Side-chain recognition between a nanobody and a DUF1364 protein

The starting design is a nanobody modelled against a DUF1364 domain-containing protein, where it sits across a helix and the neighbouring loops. All structures and binding outcomes described here come from computation, and none from experiment.

Target sequence: MSKSNKLRNSARGQECNIRIPSVCNFNPETTILAHVGSGAGWGGKSRDIEGSFCCSACHDAIDGRTRTPFTAIELKLWAKEGAERTREHWEQIGLIKVPA

Starting nanobody: QVQLVESGGGLVQAGGSLRLSCAASGFTVSDYNMHWYRQAPGKEREWVAAISYDDGSTHYADSVKGRFTISRDNAKNTVYLQMNSLKPEDTAVYYCNVVIELRPGNIRLYWGQGTQVTVSS

Predicted starting complex, target first:
């Protein structure tokens, strides 16, 4: 199994790390690895290592499929925090290495 | 420079009330969504409330709905959190917060120093 497959599979059963207020359903059965990295200019492709564990409701909100009372900047913030929490989790369980 | 200064915290008995203030400088509070967060010892920071820049609509975490009210005074460049019917589980350091995008992809998160709220039973 490739490293990217291991990262994607590690989302199974995990709590959402994005946690958009009043949007997050906190249902670990819906959690996937959402691609939220490479936000500058929004033209770059995101890699799995830059992703976040994300429930279905937060994923819909970030992708613009559902309405929220929050700004695009605020949604980007929560996605960035989610990615940071996800990398921290991967480091703690040994799935990725801490950079020097 | 952007600065947020919280005040109004203290010790209060359960069932009591407090009003927190967040005095802002370096930006205009009516131009941005303003938020309150709180952090209890050993826990992650938890979102509490927001007031929207465009229409002034308010939004609350389920745990505080009906008890807390966020508001702002644009003339004083200040945001408030009125906390009623306080419970011991509301004990935390309370922070106000704003998110500003300085340029595309450069999102800056500003926090105040926080104000301690302690609710005794």
């Amino acid at each position: 199994m490739s490293k990217s497959n291991k990262l994607r599979n590690s989302a199974r059963g995990q709590e959402c790390n994005i946690r958009i207020p009043s949007v997050c359903n906190f249902n670990p059965e819906t959690t996937i690895l959402a691609h939220v990295g490479s936000g500058a200019g929004w033209g770059g492709k995101s890699r799995d290592i830059e992703g976040s564990f994300c429930c279905s409701a937060c994923h819909d909100a970030i992708d613009g499929r559902t309405r929220t009372p929050f700004t695009a900047i605020e949604l980007k913030l929560w996605a960035k925090e989610g990615a940071e929490r996800t990398r921290e989790h991967w480091e703690q369980i040994g799935l990725i290495k801490v950079p020097a | 420079q952007v600065q947020l200064v919280e005040s109004g915290g203290g010790l209060v008995q359960a069932g009591g009330s407090l009003r927190l203030s967040c005095a802002a400088s370096g930006f205009t509070v009516s131009d941005y969504n303003m938020h309150w967060y709180r952090q209890a010892p050993g826990k992650e920071r938890e979102w509490v409330a927001a007031i929207s820049y465009d229409d002034g609509s308010t939004h609350y975490a389920d745990s505080v709905k009906g008890r807390f009210t966020i508001s702002r005074d644009n003339a004083k460049n200040t945001v408030y959190l009125q906390m009623n019917s306080l419970k011991p589980e509301d004990t935390a350091v309370y922070y106000c917060n704003v998110v500003i995008e300085l340029r595309p992809g450069n999102i800056r998160l500003y926090w105040g120093q926080g104000t301690q709220v302690t609710v005794s039973s």

Residues are numbered sequentially along each chain, not by an antibody scheme. The binder's CDR3 lies along the target helix, with Val99, Glu101 and Ile107 against Ile73, Ile107 also meeting Lys76, and Leu109 on Leu77. In CDR1, Asn33 and His35 hydrogen-bond to the target's Glu74, while His35 also rests against Phe70 and Trp78. From CDR2, Tyr53 and His59 meet the target's loop residues Thr71 and Pro69. The framework adds Tyr37, hydrogen-bonded to the target's Trp78, Trp47 against Pro21, and Glu44 in salt bridges with Arg19 and Arg85.

Each round makes substitutions in the template, the best design up to that point, and is compared with it.

Round 1. The binder's asparagine 33 goes to glutamine and leucine 109 to serine, and the modelled interaction gets much stronger. The longer amide leaves the target's Glu74, hydrogen-bonding instead to the Pro69 backbone and leaning on Thr71. Ser109 only grazes the target's Leu77, and the binder's Tyr37 loses its bond to Trp78. These contacts do not readily explain the gain, though shedding bulk at 109 may let the binder settle better. The variant becomes the template.

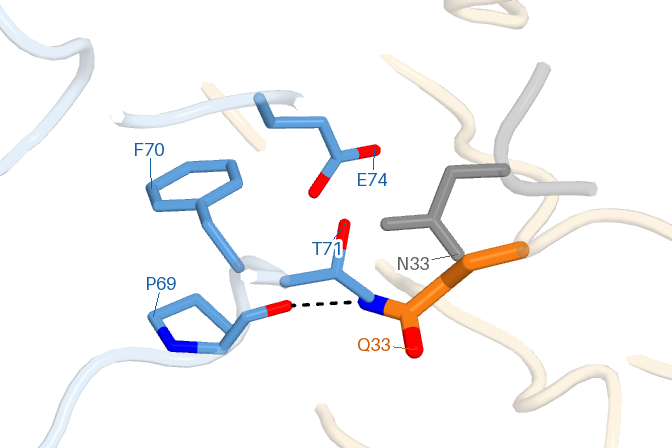
Asparagine 33 to glutamine near the target's Pro69, Phe70, Thr71 and Glu74, with the old side chain gray, the new one orange and target residues blue. Dashes in these pictures mark polar contacts in a single prediction; only those that persist from model to model count as bonds in the text.

Round 2. With valine 99 and glycine 105 of CDR3 both changed to tryptophan, the design is far less likely to bind, by the model. Val99 fits against the target's Ile73, Glu74 and Leu77, and the Gly105 backbone hydrogen-bonds to Lys80. The variant has no reliable placement. An indole may overfill the valine's space, or the loop may need glycine's flexibility.

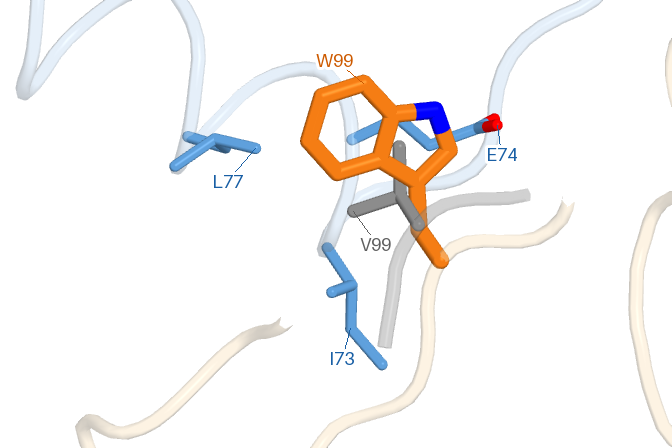
Valine 99 to tryptophan, with the target's Ile73, Glu74 and Leu77.

Round 3. Changing glutamine 33 back to asparagine, and asparagine 106 to isoleucine in CDR3, gives a design that ranks higher. Asn33 recovers its hydrogen bond to the target's Glu74, and the salt bridge from the binder's Glu44 to Arg19 returns. Neither side chain at 106 keeps hold of the target. The short amide seems well matched to the carboxylate, although Ile106 could help indirectly. This is the new template, with Ser109 retained.

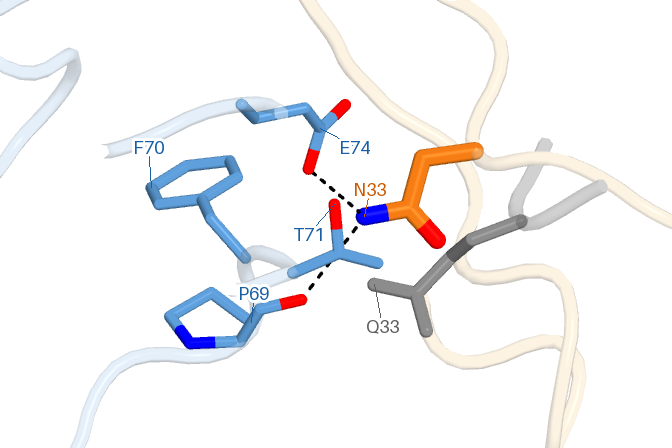
Glutamine 33 to asparagine beside the target's Pro69, Phe70, Thr71 and Glu74.

Round 4. Valine 99 to methionine, paired with serine 109 to valine, is markedly inferior by the score. Met99 gives up the target's Ile73 and reaches Trp78, keeping Glu74 and Leu77. Val109 touches Leu77 as the serine now does, but the binder's Ile107 loses that residue. The added bulk may disturb how CDR3 lies on the helix, though either substitution could be responsible.

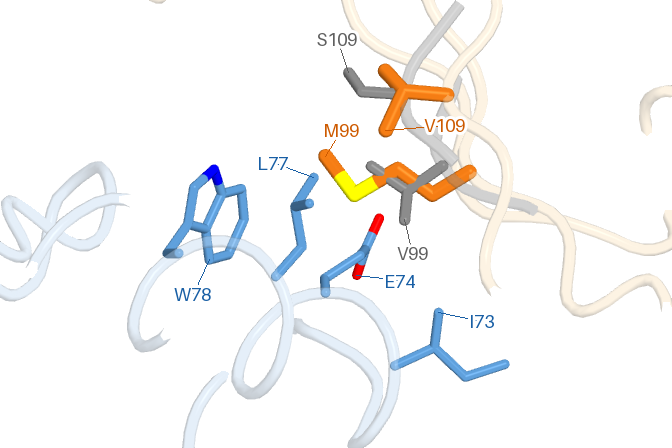
Valine 99 to methionine and serine 109 to valine, shown with the target's Ile73, Glu74, Leu77 and Trp78.

Round 5. This round takes asparagine 33 to tryptophan and glutamate 101 to isoleucine, and the result is expected to be a much weaker binder. In the template these positions meet the target's Glu74 and Ile73, respectively, but the model cannot place the variant with any certainty. A large ring is plausibly a poor stand-in for a small amide bonded to a carboxylate.

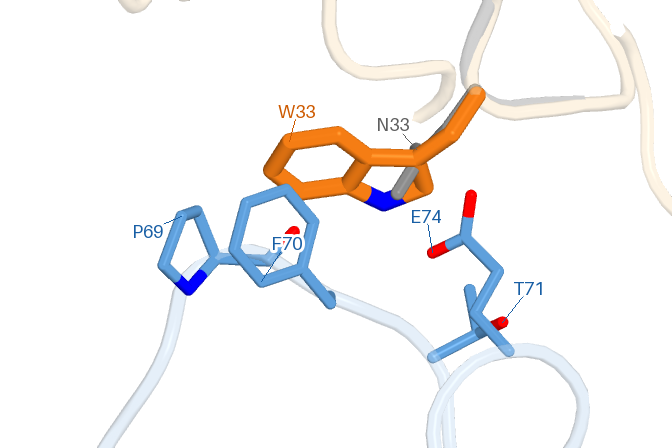
Asparagine 33 to tryptophan, laid onto the earlier pose near the target's Pro69, Phe70, Thr71 and Glu74.

Round 6. When serine 52 in CDR2 and valine 99 both become arginine, the design ranks far lower. Ser52 only brushes the target's Pro69, whereas Arg52 lies against it and hydrogen-bonds to its backbone. Arg99 contacts Glu74, Leu77 and Trp78, while the binder's His35 loses Trp78 and Ser109 loses Leu77. Arg99 forms no salt bridge with Glu74, so its charge may be poorly compensated in a largely nonpolar spot.

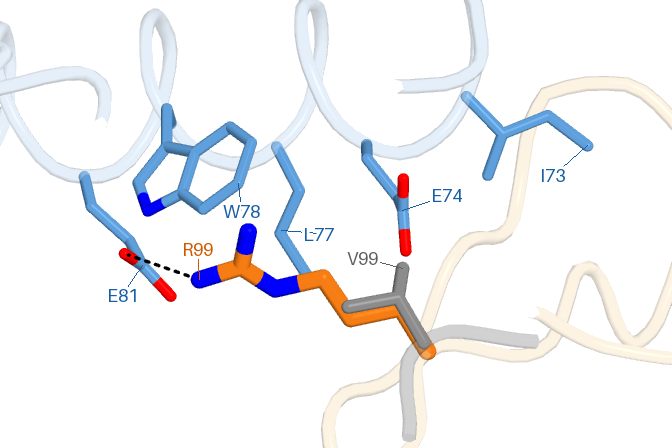
Valine 99 to arginine among the target's Ile73, Glu74, Leu77, Trp78 and Glu81.

Round 7. Leucine 102 to aspartate and serine 109 to threonine, both in CDR3, leave the predicted interaction essentially unchanged. Position 102 makes no lasting contact with the target in either form, and Thr109 meets the target's Leu77 just as serine does. An extra methyl group appears to be tolerated there. The template is kept.

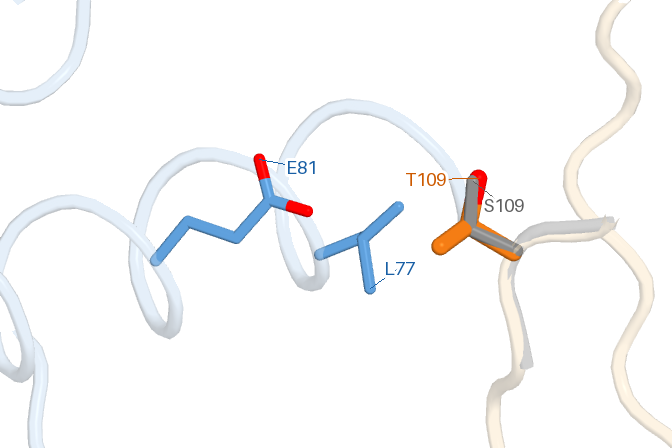
Serine 109 to threonine, with the target's Leu77 and Glu81.

Round 8. Asparagine 33 becomes arginine and isoleucine 107 becomes phenylalanine, making binding much less likely, by the model. No dependable arrangement emerges to replace the template's, in which Asn33 bonds to the target's Glu74 and Ile107 spans Ile73, Lys76 and Leu77. Arginine complements Glu74 in charge but may be too long, and a flat ring may fit the helix less well than isoleucine.

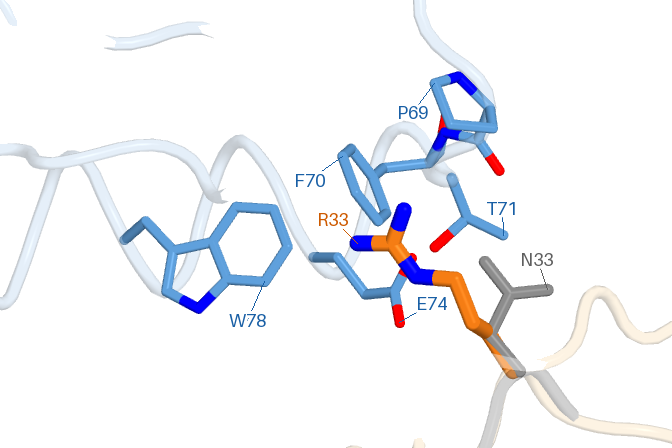
Asparagine 33 to arginine, laid onto the earlier pose with the target's Pro69, Phe70, Thr71, Glu74 and Trp78.

Round 9. A design with tyrosine 53 changed to leucine and serine 109 to glycine ranks about level with the template. Both new residues pull back to glancing contact, Leu53 from the target's Thr71 and Gly109 from Leu77. Since thinning both costs nothing evident, these contacts seem secondary. Neither substitution is carried forward.

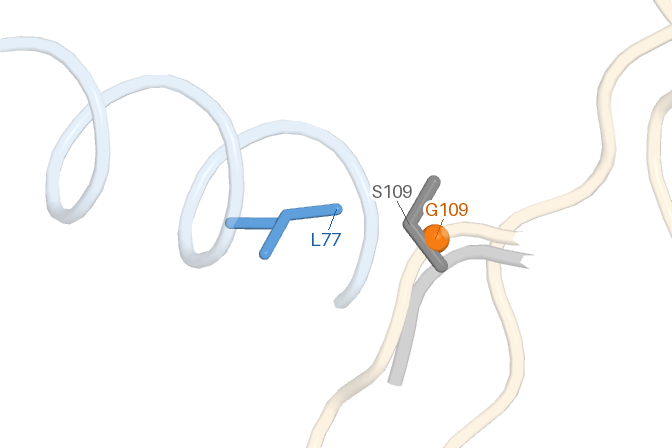
Serine 109 to glycine next to the target's Leu77.

Round 10. With glutamate 101 to arginine and isoleucine 107 to threonine, the modelled interaction gets much weaker. Both positions leave the target's Ile73, and the binder adopts a different pose. Arg101 forms a salt bridge with the target's Glu15 but also lies against the like-charged Arg19, and Thr107 meets Phe26. The charge reversal or the loss of nonpolar surface may be what releases CDR3 from the helix.

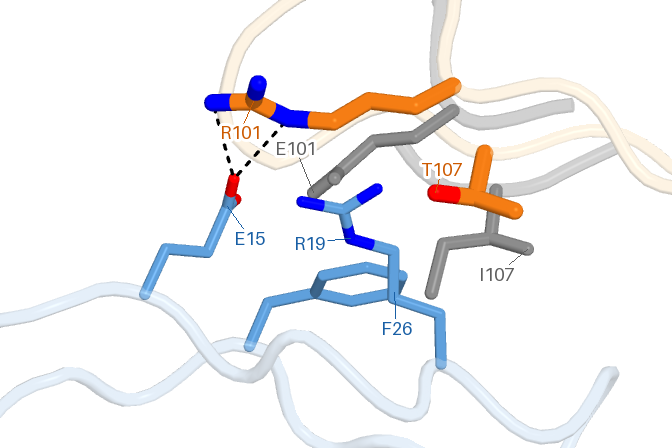
Isoleucine 107 to threonine and glutamate 101 to arginine, with the old binder laid onto the new pose by the target's Glu15, Arg19 and Phe26.

Round 11. Tyrosine 53 to tryptophan, together with glycine 105 to arginine, is expected to give a far weaker binder. The pose shifts, taking position 53 from the target's Thr71 to a faint touch on Glu81 and Glu84. Gly105 has no persistent contact in this template, whereas Arg105 pairs with the target's Glu15. As in round 10, that new salt bridge apparently cannot make up for moving the binder.

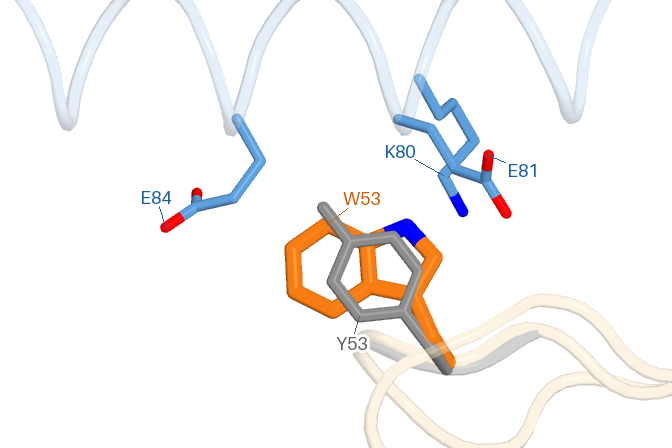
Tyrosine 53 to tryptophan, with the old binder laid onto the new pose near the target's Lys80, Glu81 and Glu84.

Round 12. Substituting valine 99 to lysine and serine 109 to tryptophan gives a design far inferior by the score. Both original residues touch the target's Leu77, and the variant finds no convincing position. A charge at 99 and a bulky ring at 109 could each be hard to accommodate against this nonpolar part of the helix.

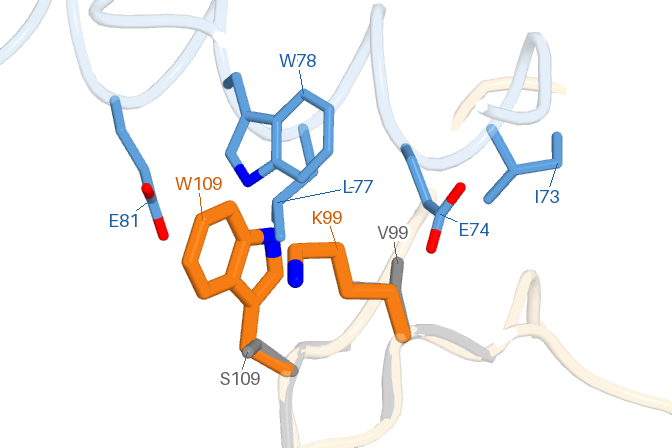
Valine 99 to lysine and serine 109 to tryptophan, laid onto the earlier pose with the target's Ile73, Glu74, Leu77, Trp78 and Glu81.

Round 13. Here asparagine 33 goes to threonine and tyrosine 53 to leucine, and the design ranks lower. Thr33 loses the hydrogen bond to the target's Glu74 and only skims Pro69 and Thr71. Leu53 drifts off the target, and the binder's Glu44 parts from Arg19. Because Leu53 is tolerated in round 9, the likelier cause is threonine, whose hydroxyl may not reach the carboxylate.

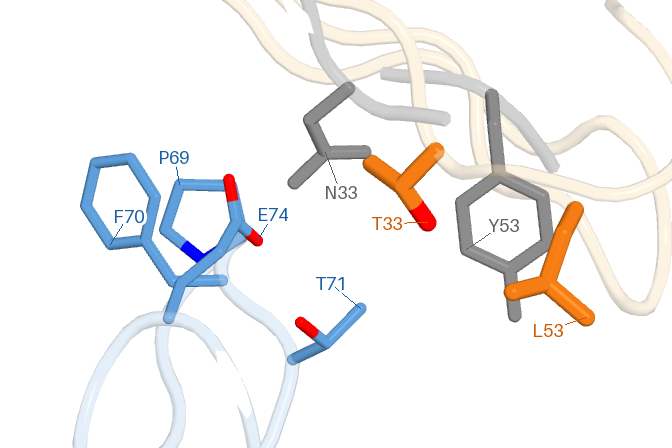
Asparagine 33 to threonine and tyrosine 53 to leucine, beside the target's Pro69, Phe70, Thr71 and Glu74.

Round 14. Changing both serine 52 and valine 99 to tyrosine makes the design far less likely to bind, by the model. Ser52 sits at the edge of the target's Pro69 and Val99 against the helix, but the variant's placement is too uncertain to assign contacts. The outcome echoes round 2 and suggests that position 99 lacks room for an aromatic ring, though Tyr52 may contribute.

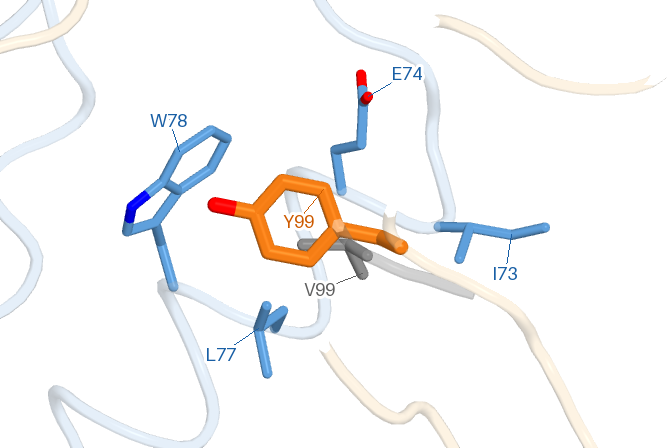
Valine 99 to tyrosine, with the target's Ile73, Glu74, Leu77 and Trp78.

Round 15. Serine 52 goes to arginine and valine 99 to isoleucine, and the modelled interaction gets stronger. Arg52 again lies on the target's Pro69 and bonds to its backbone, while Ile99 trades Ile73 for Trp78 and keeps Glu74 and Leu77. The design differs from that of round 6 only at 99, so isoleucine is clearly preferred to arginine there. Methionine and arginine reach the same target residues, which suggests that a compact, branched, nonpolar shape is what matters. Both substitutions enter the template, and their shares in the gain remain unresolved.

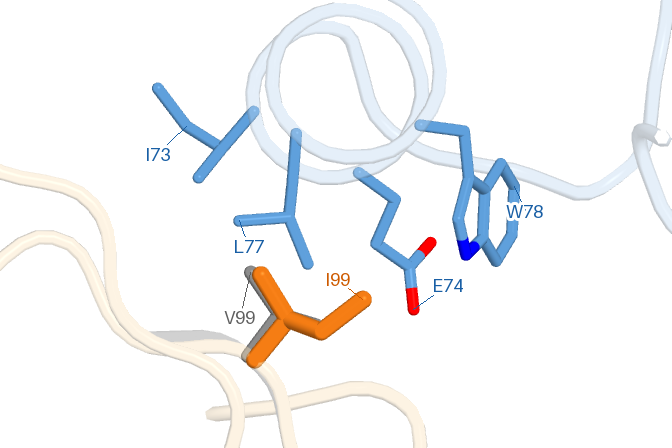
Valine 99 to isoleucine among the target's Ile73, Glu74, Leu77 and Trp78.

Round 16. Histidine 35 to tyrosine, combined with isoleucine 99 to arginine, ranks far lower. The template's His35 bonds to the target's Glu74 and nestles against Phe70 and Trp78, while the variant cannot be reliably positioned. Tyrosine may be too long for that niche, but round 6 shows that Arg99 could account for the decline alone.

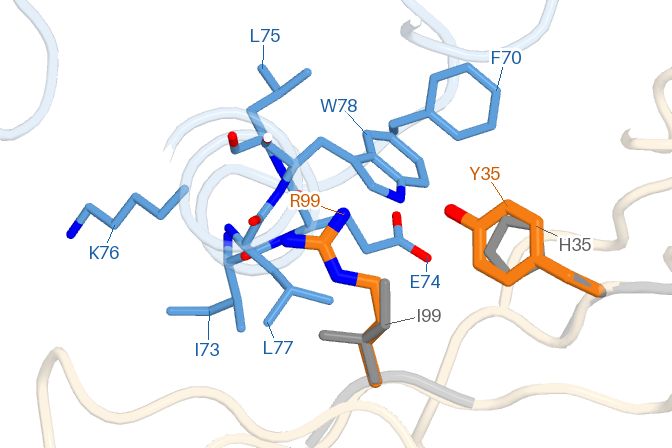
Isoleucine 99 to arginine and histidine 35 to tyrosine, laid onto the earlier pose near the target's Phe70, Glu74, Leu77 and Trp78.

Round 17. After isoleucine 99 is changed to glycine and glutamate 101 to leucine, the design is expected to be a weaker binder. Gly99 loses the target's Glu74 and Trp78 and makes only slight contact with Ile73 and Leu77. Leu101 rests on Ile73 as glutamate does, and the binder's Tyr37 regains its bond to Trp78. The space left empty at 99 is the probable cost.

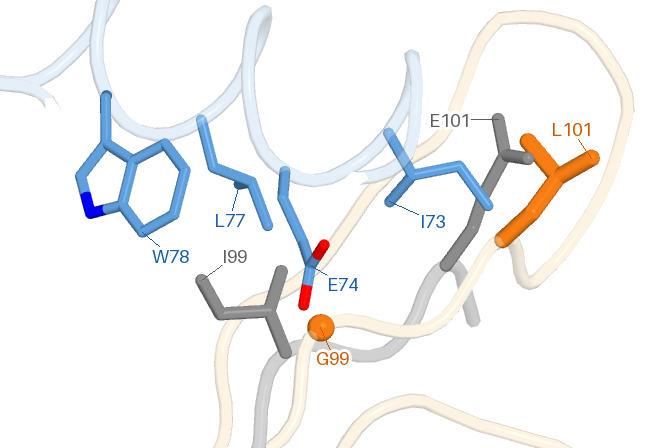
Isoleucine 99 to glycine and glutamate 101 to leucine, with the target's Ile73, Glu74, Leu77 and Trp78.

The best design overall is that of round 15, which ranks far above the start and has a confidently predicted interface. It differs from the start by serine 52 to arginine, valine 99 to isoleucine, asparagine 106 to isoleucine and leucine 109 to serine.

Final nanobody: QVQLVESGGGLVQAGGSLRLSCAASGFTVSDYNMHWYRQAPGKEREWVAAIRYDDGSTHYADSVKGRFTISRDNAKNTVYLQMNSLKPEDTAVYYCNVIIELRPGIIRSYWGQGTQVTVSS

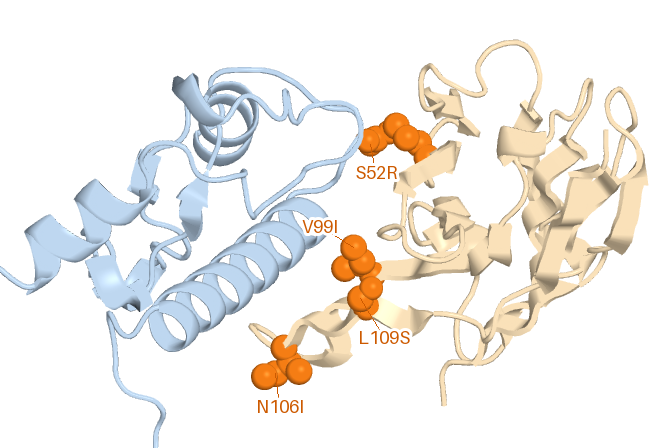
The whole final complex, with the target pale blue, the binder pale orange and the side chains that differ from the start as orange spheres.

The predictions favor a binder that covers the target's helix from Ile73 to Trp78 with moderately sized side chains. Binder position 99 does best with a branched aliphatic residue, isoleucine or valine. Ile107 and Glu101 cover the target's Ile73, and position 109 suits something small, such as serine, threonine or glycine. The target's Glu74 is best met by hydrogen bonds from Asn33 and His35. Around this core, the binder's Arg52 and Asn33 bond to the Pro69 backbone, Trp47 rests on Pro21 and Phe70, and Glu44 pairs with Arg19.

Because the substitutions come in pairs, most individual preferences are inferences. With that caution, the predictions argue against aromatic, long or charged residues at 99, against leaving that site empty, and against bulk at 33 or 109. They also disfavor giving up the fit on the helix for a salt bridge elsewhere on the target.